Reshaping a minibinder against a UPF0102 protein

A tyrosine in a loop near the end of the chain marks one edge of the binding site on our target, UPF0102 protein SAMN02745176_02246. The site also takes in a helix, short stretches of strand and other loops.

The target sequence is: MDNRILGEKGEKAAAEYLENKGYRIIERNYKCKLGEIDIIAADNDTIAFIEVKTRSSDNFGQPGEAVNYYKQRKIVQTALSYICDKNLFDWMSRFDVVEVITDNERIIDINLIKNAFEYSGKYGY

The 64-residue binder starts as: MKKNSKLEIKVKEEELDNGYKKIIIGYKREGDERYTVIIIEYDDDDNEEIESKEVTEEEVKKLI

Predicted starting complex, target first:
């Protein structure tokens, strides 16, 4: 019924996890005409564009899946637009993934995958 | 590692006759010889990457 609430819990947990790792959250749920990015954060002098994957441990069809190529392309497009719109050309940038695993609405694991994919979308993870 | 190189980005947007917009994004890491060019058509509801290719700097100047 309400995937929005489950996603919101996962994104909140991811944001808190990232802050505990020293990231500074800049944007959450950024949207533009080219796509959307779950979290944009500064990690020192690097802007990290972050996809949050929230899944229940009870959903056994989907163990540890990477962000698919179509989704990677949407994130890349959106990130390029963001950099231009915010004039962030002097920053380094990368794409991270935070995997949030739940069991009965409890978060049981959070994994940060830095440099999960590249602007090319073919490698980098 | 190589993500520490700055990204050069060029963007051009055009309006199409059918009410869609066309955006051309060219980008490369500093030190790379070729740009990656992405061409996207979009409207208020949808977007679609219609082309992605690697081009020389001379070629990107003609596109953007």
């Amino acid at each position: 019924m309400d995937n929005r609430i489950l996603g919101e819990k996962g994104e909140k947990a991811a944001a808190e996890y990232l802050e505990n790792k020293g990231y500074r959250i800049i944007e959450r749920n950024y949207k533009c005409k080219l796509g959307e990015i779950d979290i944009i954060a500064a990690d020192n002098d690097t802007i990290a564009f972050i996809e949050v994957k929230t899944r229940s441990s009870d959903n056994f069809g989907q163990p540890g899946e990477a962000v698919n190529y179509y989704k990677q392309r949407k994130i890349v497009q959106t990130a390029l637009s963001y950099i231009c719109d915010k004039n962030l050309f002097d920053w380094m940038s990368r794409f991270d993934v935070v995997e949030v695993i739940t069991d009965n609405e409890r978060i049981i694991d959070i994994n940060l995958i830095k440099n999960a994919f590249e602007y090319s979308g073919k490698y980098g993870y | 590692m190589k993500k520490n190189s700055k990204l050069e980005i060029k963007v051009k947007e055009e309006e199409l006759d059918n009410g869609y917009k066309k955006i051309i994004i060219g980008y490369k890491r500093e030190g790379d010889e070729r740009y990656t060019v992405i061409i996207i058509e979009y409207d208020d509801d949808d977007n679609e990457e219609i082309e992605s290719k690697e081009v020389t700097e001379e070629e990107v100047k003609k596109l953007i």

Every structure and outcome here comes from computation, not from experiment. Each round makes one or more swaps in the parent, the best design so far, and is judged against it. At the outset, the binder's first two strands cover target L80, with binder Y27 also reaching that tyrosine, target Y119.

What happens with D32->E in a binder loop and E49->T in the fourth strand? The pair is expected to hurt, and the variant has no reliable pose. In the parent, D32 makes no lasting contact, while E49 forms a salt bridge with target R73. Losing that charge is a plausible cause, though neither swap is tested alone.

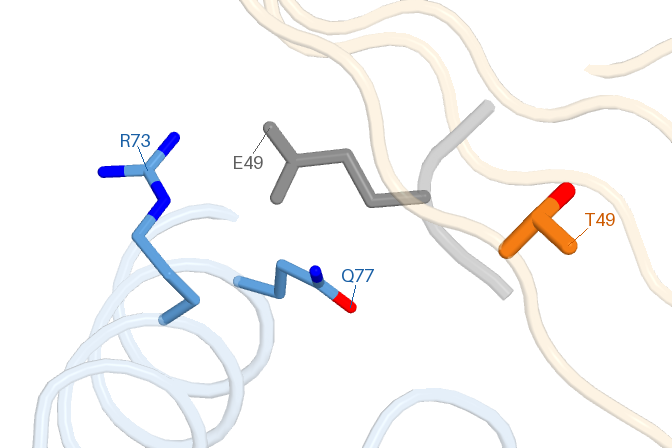
E49->T is overlaid on the parent's pose near target R73 and Q77, with the old side chain gray, the new one orange and target residues blue. In every panel, a dashed line is a polar contact in that particular model; some don't hold up in repeat predictions, and the text doesn't count them.

How about K3->S and S5->Y in the opening loop, with I25->P in the second strand? This is expected to hurt badly, and the binder can no longer be placed with confidence. In the parent, K3 rests on target N115, S5 grazes target M92, and I25 covers target L80. Proline lacks the backbone NH used in strand pairing, making it a suspect, but the blame cannot be separated.

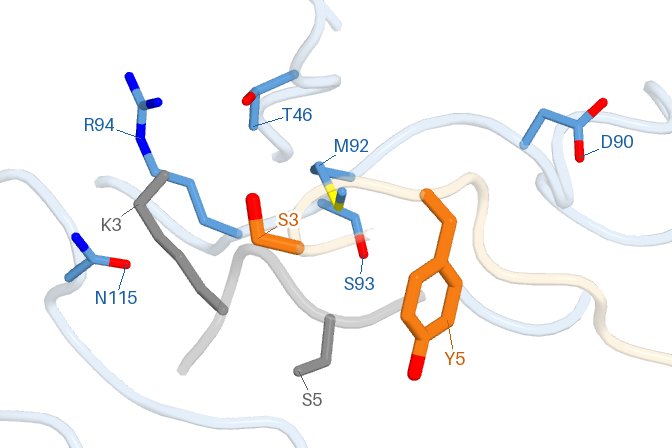
K3->S and S5->Y are overlaid on the parent's pose near target D90, M92, S93 and N115.

Suppose the third strand takes I40->V? The swap is expected to help, and it enters the parent. Isoleucine touches target L34 and Q77, whereas valine here keeps only Q77. The contacts do not explain the gain, though a smaller hydrophobic group may let the sheet settle more comfortably.

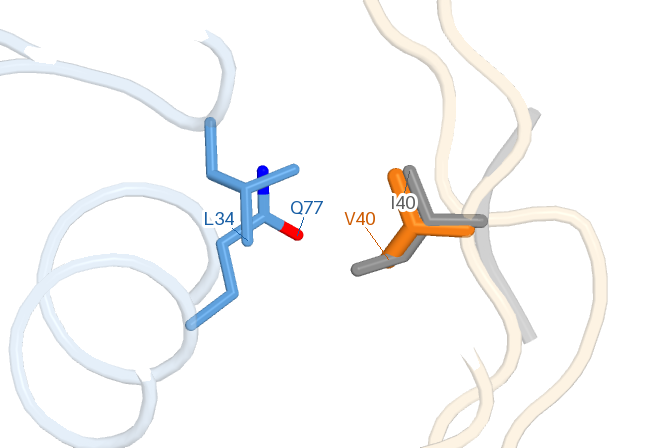
I40->V is shown with target L34 and Q77.

What does L7->V do in the first strand? It is expected to help and is kept. Leucine leans on target Y119, while valine only brushes that ring and nearby residues such as L80 and I83. Meanwhile binder S5 gains a backbone-to-backbone hydrogen bond with target S93, N4 bonds to target T46, and K6 meets target M92. The shorter side chain seems to let the opening loop approach.

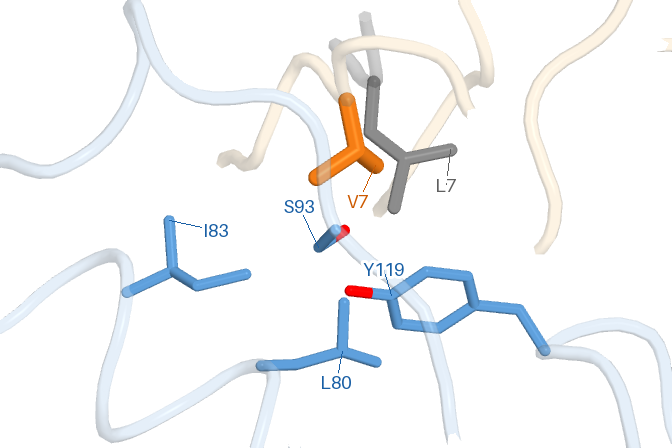
L7->V is shown among target L80, I83, S93 and Y119.

What follows from I9->A, Y27->F and N47->D, in the first, second and fourth strands? Together they are expected to hurt. Alanine gives up most of the packing on target L80, I83 and F89. Phenylalanine still lies on target L80 and Y119 but lacks the hydroxyl for bonding to the Y119 backbone. Aspartate loses asparagine's hydrogen bonds to target K33, L34, K74 and Q77. Any of these losses could matter.

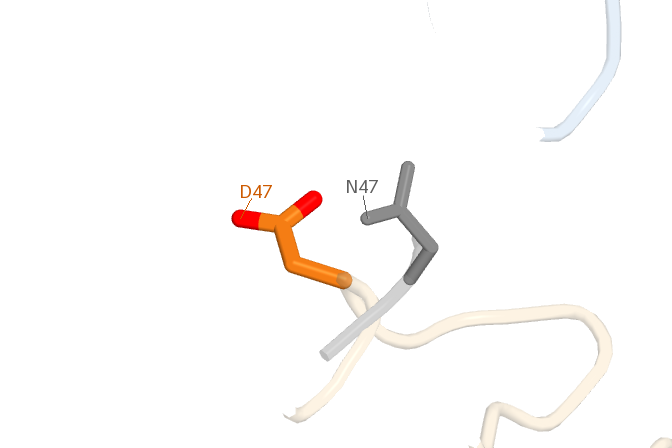
N47->D is shown with the old binder overlaid on the new pose, and no target residue is near enough to draw.

How does the third strand respond to Y42->Q? The change is expected to hurt. Tyrosine lies against target K33 and L34; glutamine keeps K33 and bonds to its backbone, but leaves L34. Binder N47 and S52 also lose hydrogen bonds to the target. A broad ring probably covers this loop better than a slim polar chain.

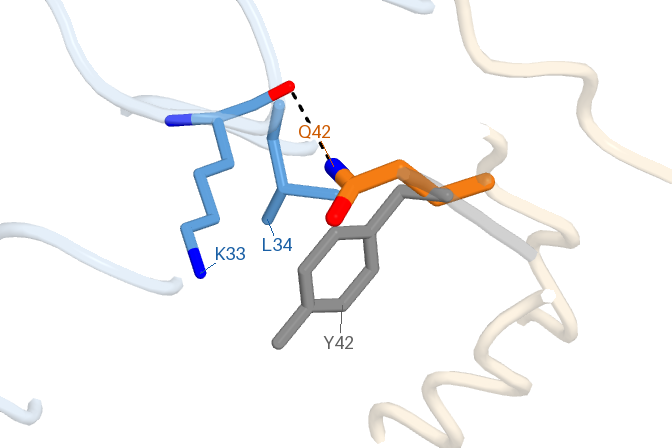
Y42->Q is shown beside target K33 and L34.

And S5->W, in the opening loop? This is expected to hurt. The backbone pairing with target S93 survives and gains a further hydrogen bond, but the large ring finds no steady packing partner. Farther away, binder N47 loses its bond to target Q77 as E49 picks one up. These shifts offer no clear explanation.

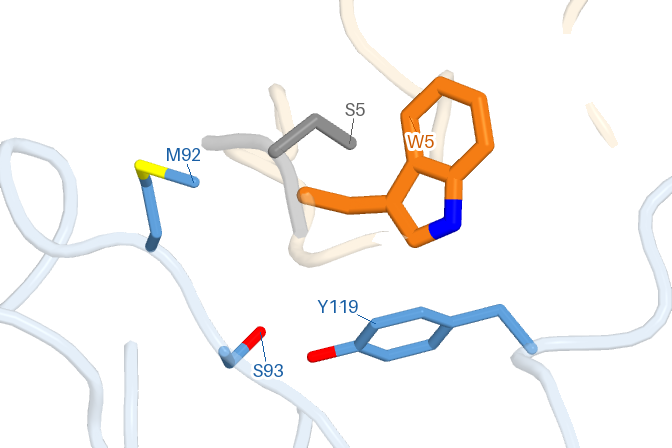
S5->W is shown near target M92, S93 and Y119.

What comes of K6->N next door? It too is expected to hurt. Lysine lies along target D90 and M92, while asparagine leaves D90 and bonds to target S93. Binder S5 trades its S93 backbone pairing for bonds to the target's F89 and W91 backbone, and N4 releases target T46. The new bonds appear to come at the cost of a better loop arrangement.

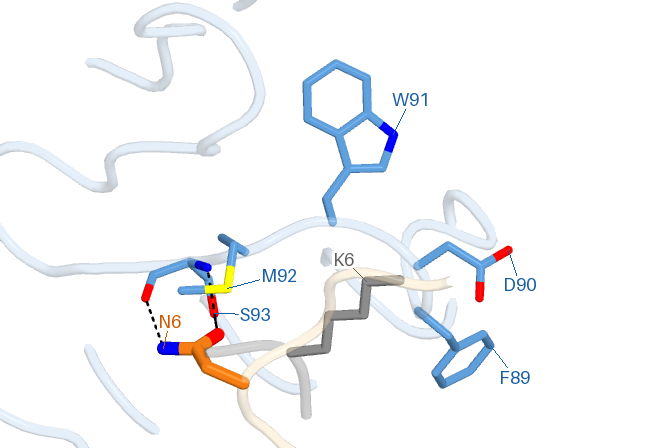
K6->N is shown against target residues F89 through S93.

Where do V11->L in the first strand and E49->Q lead? The combination is expected to hurt. Leucine packs against target S81 and C84, where valine only skims C84. Glutamine, however, drops the salt bridge to target R73, and binder N47 lets go of target K33 and L34, even as E48 engages target Y70 and K74. The polar losses may outweigh the gains.

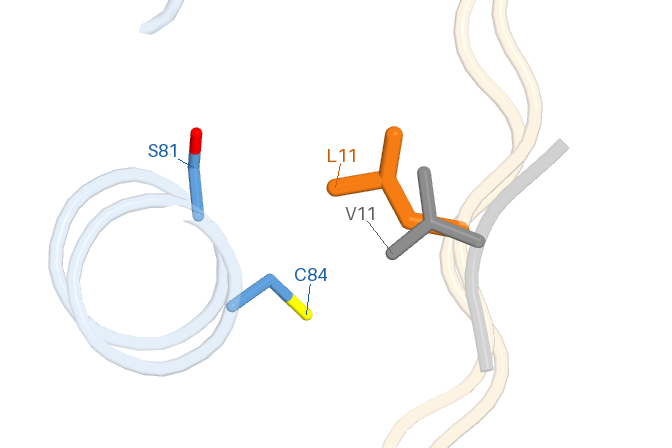
V11->L is shown with target S81 and C84.

What about K6->Y? It is expected to hurt severely, leaving no trustworthy pose. A rigid ring may be unable to follow target D90 and M92 as lysine does, and it offers no positive charge to complement the aspartate.

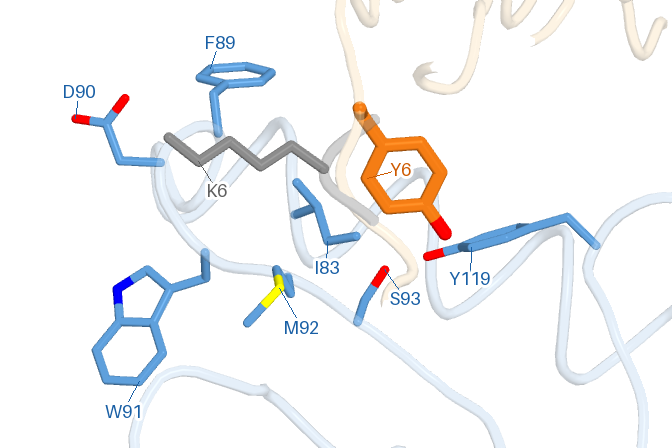
K6->Y is overlaid on the parent's pose near target F89, D90, W91 and M92.

How does the binder fare with M1->S at its tip, I9->V, and S52->E in the fourth strand? The trio is expected to help, and all are carried forward. Serine grazes target E118, where methionine had no steady contact. Valine retains target L80, I83 and F89 and adds C84. Glutamate turns a hydrogen bond with target R73 into a salt bridge, a natural match for arginine. This round alone cannot divide the credit.

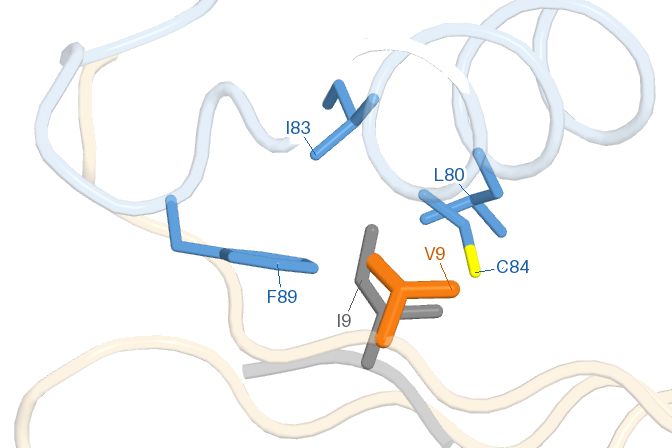
I9->V is shown among target L80, I83, C84 and F89.

What if K3->W, I25->V and E49->Q arrive together? They are expected to make little difference, so the parent stands. Tryptophan adds target F117 to the lysine's contacts with N115 and E118. Valine keeps target L80 but leaves Q77, and glutamine again forfeits target R73. Gains and losses may cancel, or each may be small.

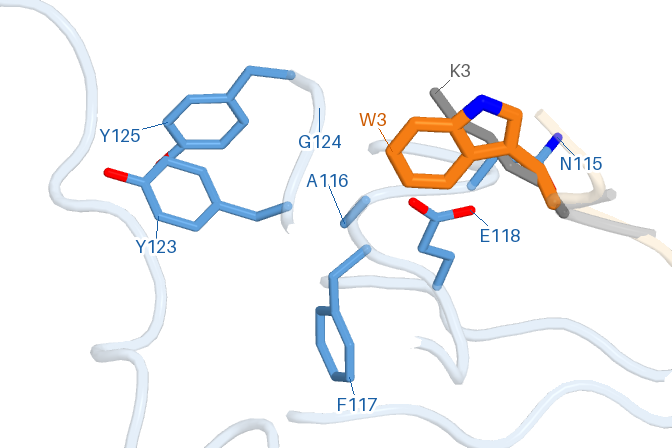
K3->W is shown near target N115, F117 and E118.

What is the effect of E48->F in the fourth strand? It is expected to hurt a great deal. Phenylalanine packs on target K74, which glutamate only grazes in this parent, so the contacts alone do not explain the drop. Possibly an acid suits the positive surroundings even without a steady salt bridge.

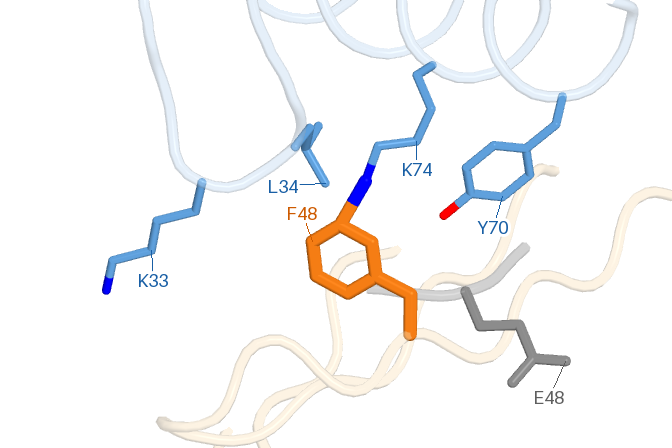
E48->F is shown with target K33, L34, Y70 and K74.

What do K6->A and V40->N bring? Jointly they are expected to hurt. Alanine loses target D90 and only just reaches M92. Asparagine stays on target L34 and replaces valine's packing on Q77 with a hydrogen bond. The other position 6 results cast suspicion on the alanine, but either swap could contribute.

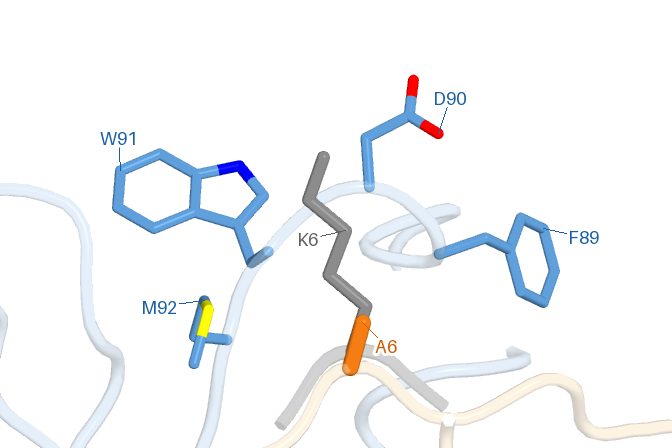
K6->A is shown near target F89, D90, W91 and M92.

What happens with V9->I, which restores the starting residue? The reversal is expected to hurt. Isoleucine holds target L80, I83 and F89 but misses C84, and binder I25 slips off target Q77. This isolates a preference for valine, perhaps because it fills the patch without propping the sheet away.

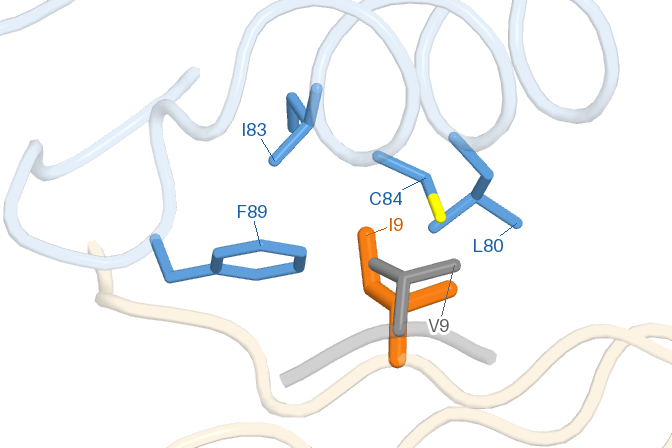
V9->I is shown among target L80, I83, C84 and F89.

How do N4->I in the opening loop and I25->V work out? They are expected to help, and both join the parent. Position 4 gives up its hydrogen bond to target T46, keeps M92 and adds packing on R94 and N115. V25 leaves target Q77 but stays on L80, while binder V7 settles onto target L80 and I83. Better nonpolar fit is a reasonable inference, though neither swap is isolated.

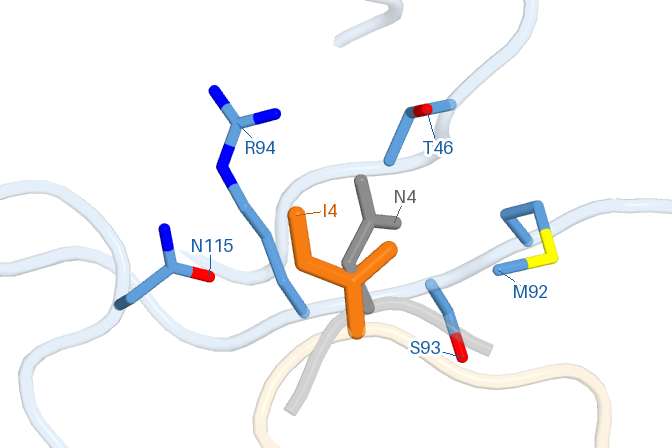
N4->I is shown with target T46, M92, R94 and N115.

What results from V11->K with the loop swaps K2->P and D44->K? The set is expected to leave binding about the same and is not adopted. Position 2 still skims target E118, and position 44 stays clear of the target. K11 exchanges packing on target C84 for a hydrogen bond to S81 and a salt bridge with D85, while binder V7 loses target L80. New polar contacts may merely offset the lost packing.

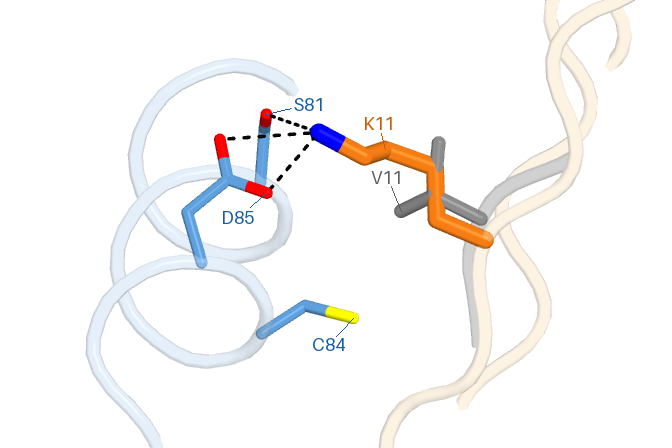
V11->K is shown with target S81, C84 and D85.

The best design overall carries M1->S, N4->I, L7->V, I9->V, I25->V, I40->V and S52->E. It has a confident modelled interface and is predicted to bind far better than the start.

Its sequence is: SKKISKVEVKVKEEELDNGYKKIIVGYKREGDERYTVIIVEYDDDDNEEIEEKEVTEEEVKKLI

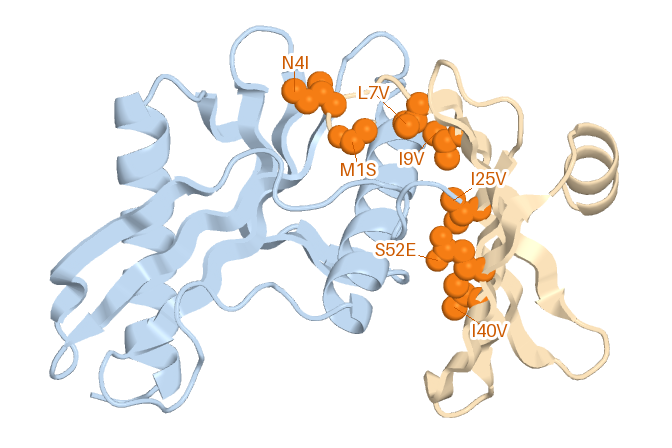
The final complex shows the target in pale blue and the binder in pale orange, with side chains changed from the start as orange spheres.

So what does this target want? The predictions favor compact hydrophobic side chains over its L80, I83, C84 and F89 patch, supplied by valines at binder positions 7, 9 and 25. They also favor valine at 40 and tyrosine at 42, facing the target's K33 and L34 loop. Binder Y27 packs on target Y119 and bonds to its backbone. In the opening loop, the preferred arrangement has isoleucine at 4 against target M92, serine at 5 pairing with target S93, and lysine at 6 along target D90.

Complementary charges complete the modelled interface: binder R29 meets target E118, E48 meets target K74, and E52 meets target R73. The predictions argue against large rings at binder positions 5, 6 and 48, against shortening K6 and, less directly, against proline in the second strand. Extra bulk or an added hydrogen bond does not by itself improve the expected binding.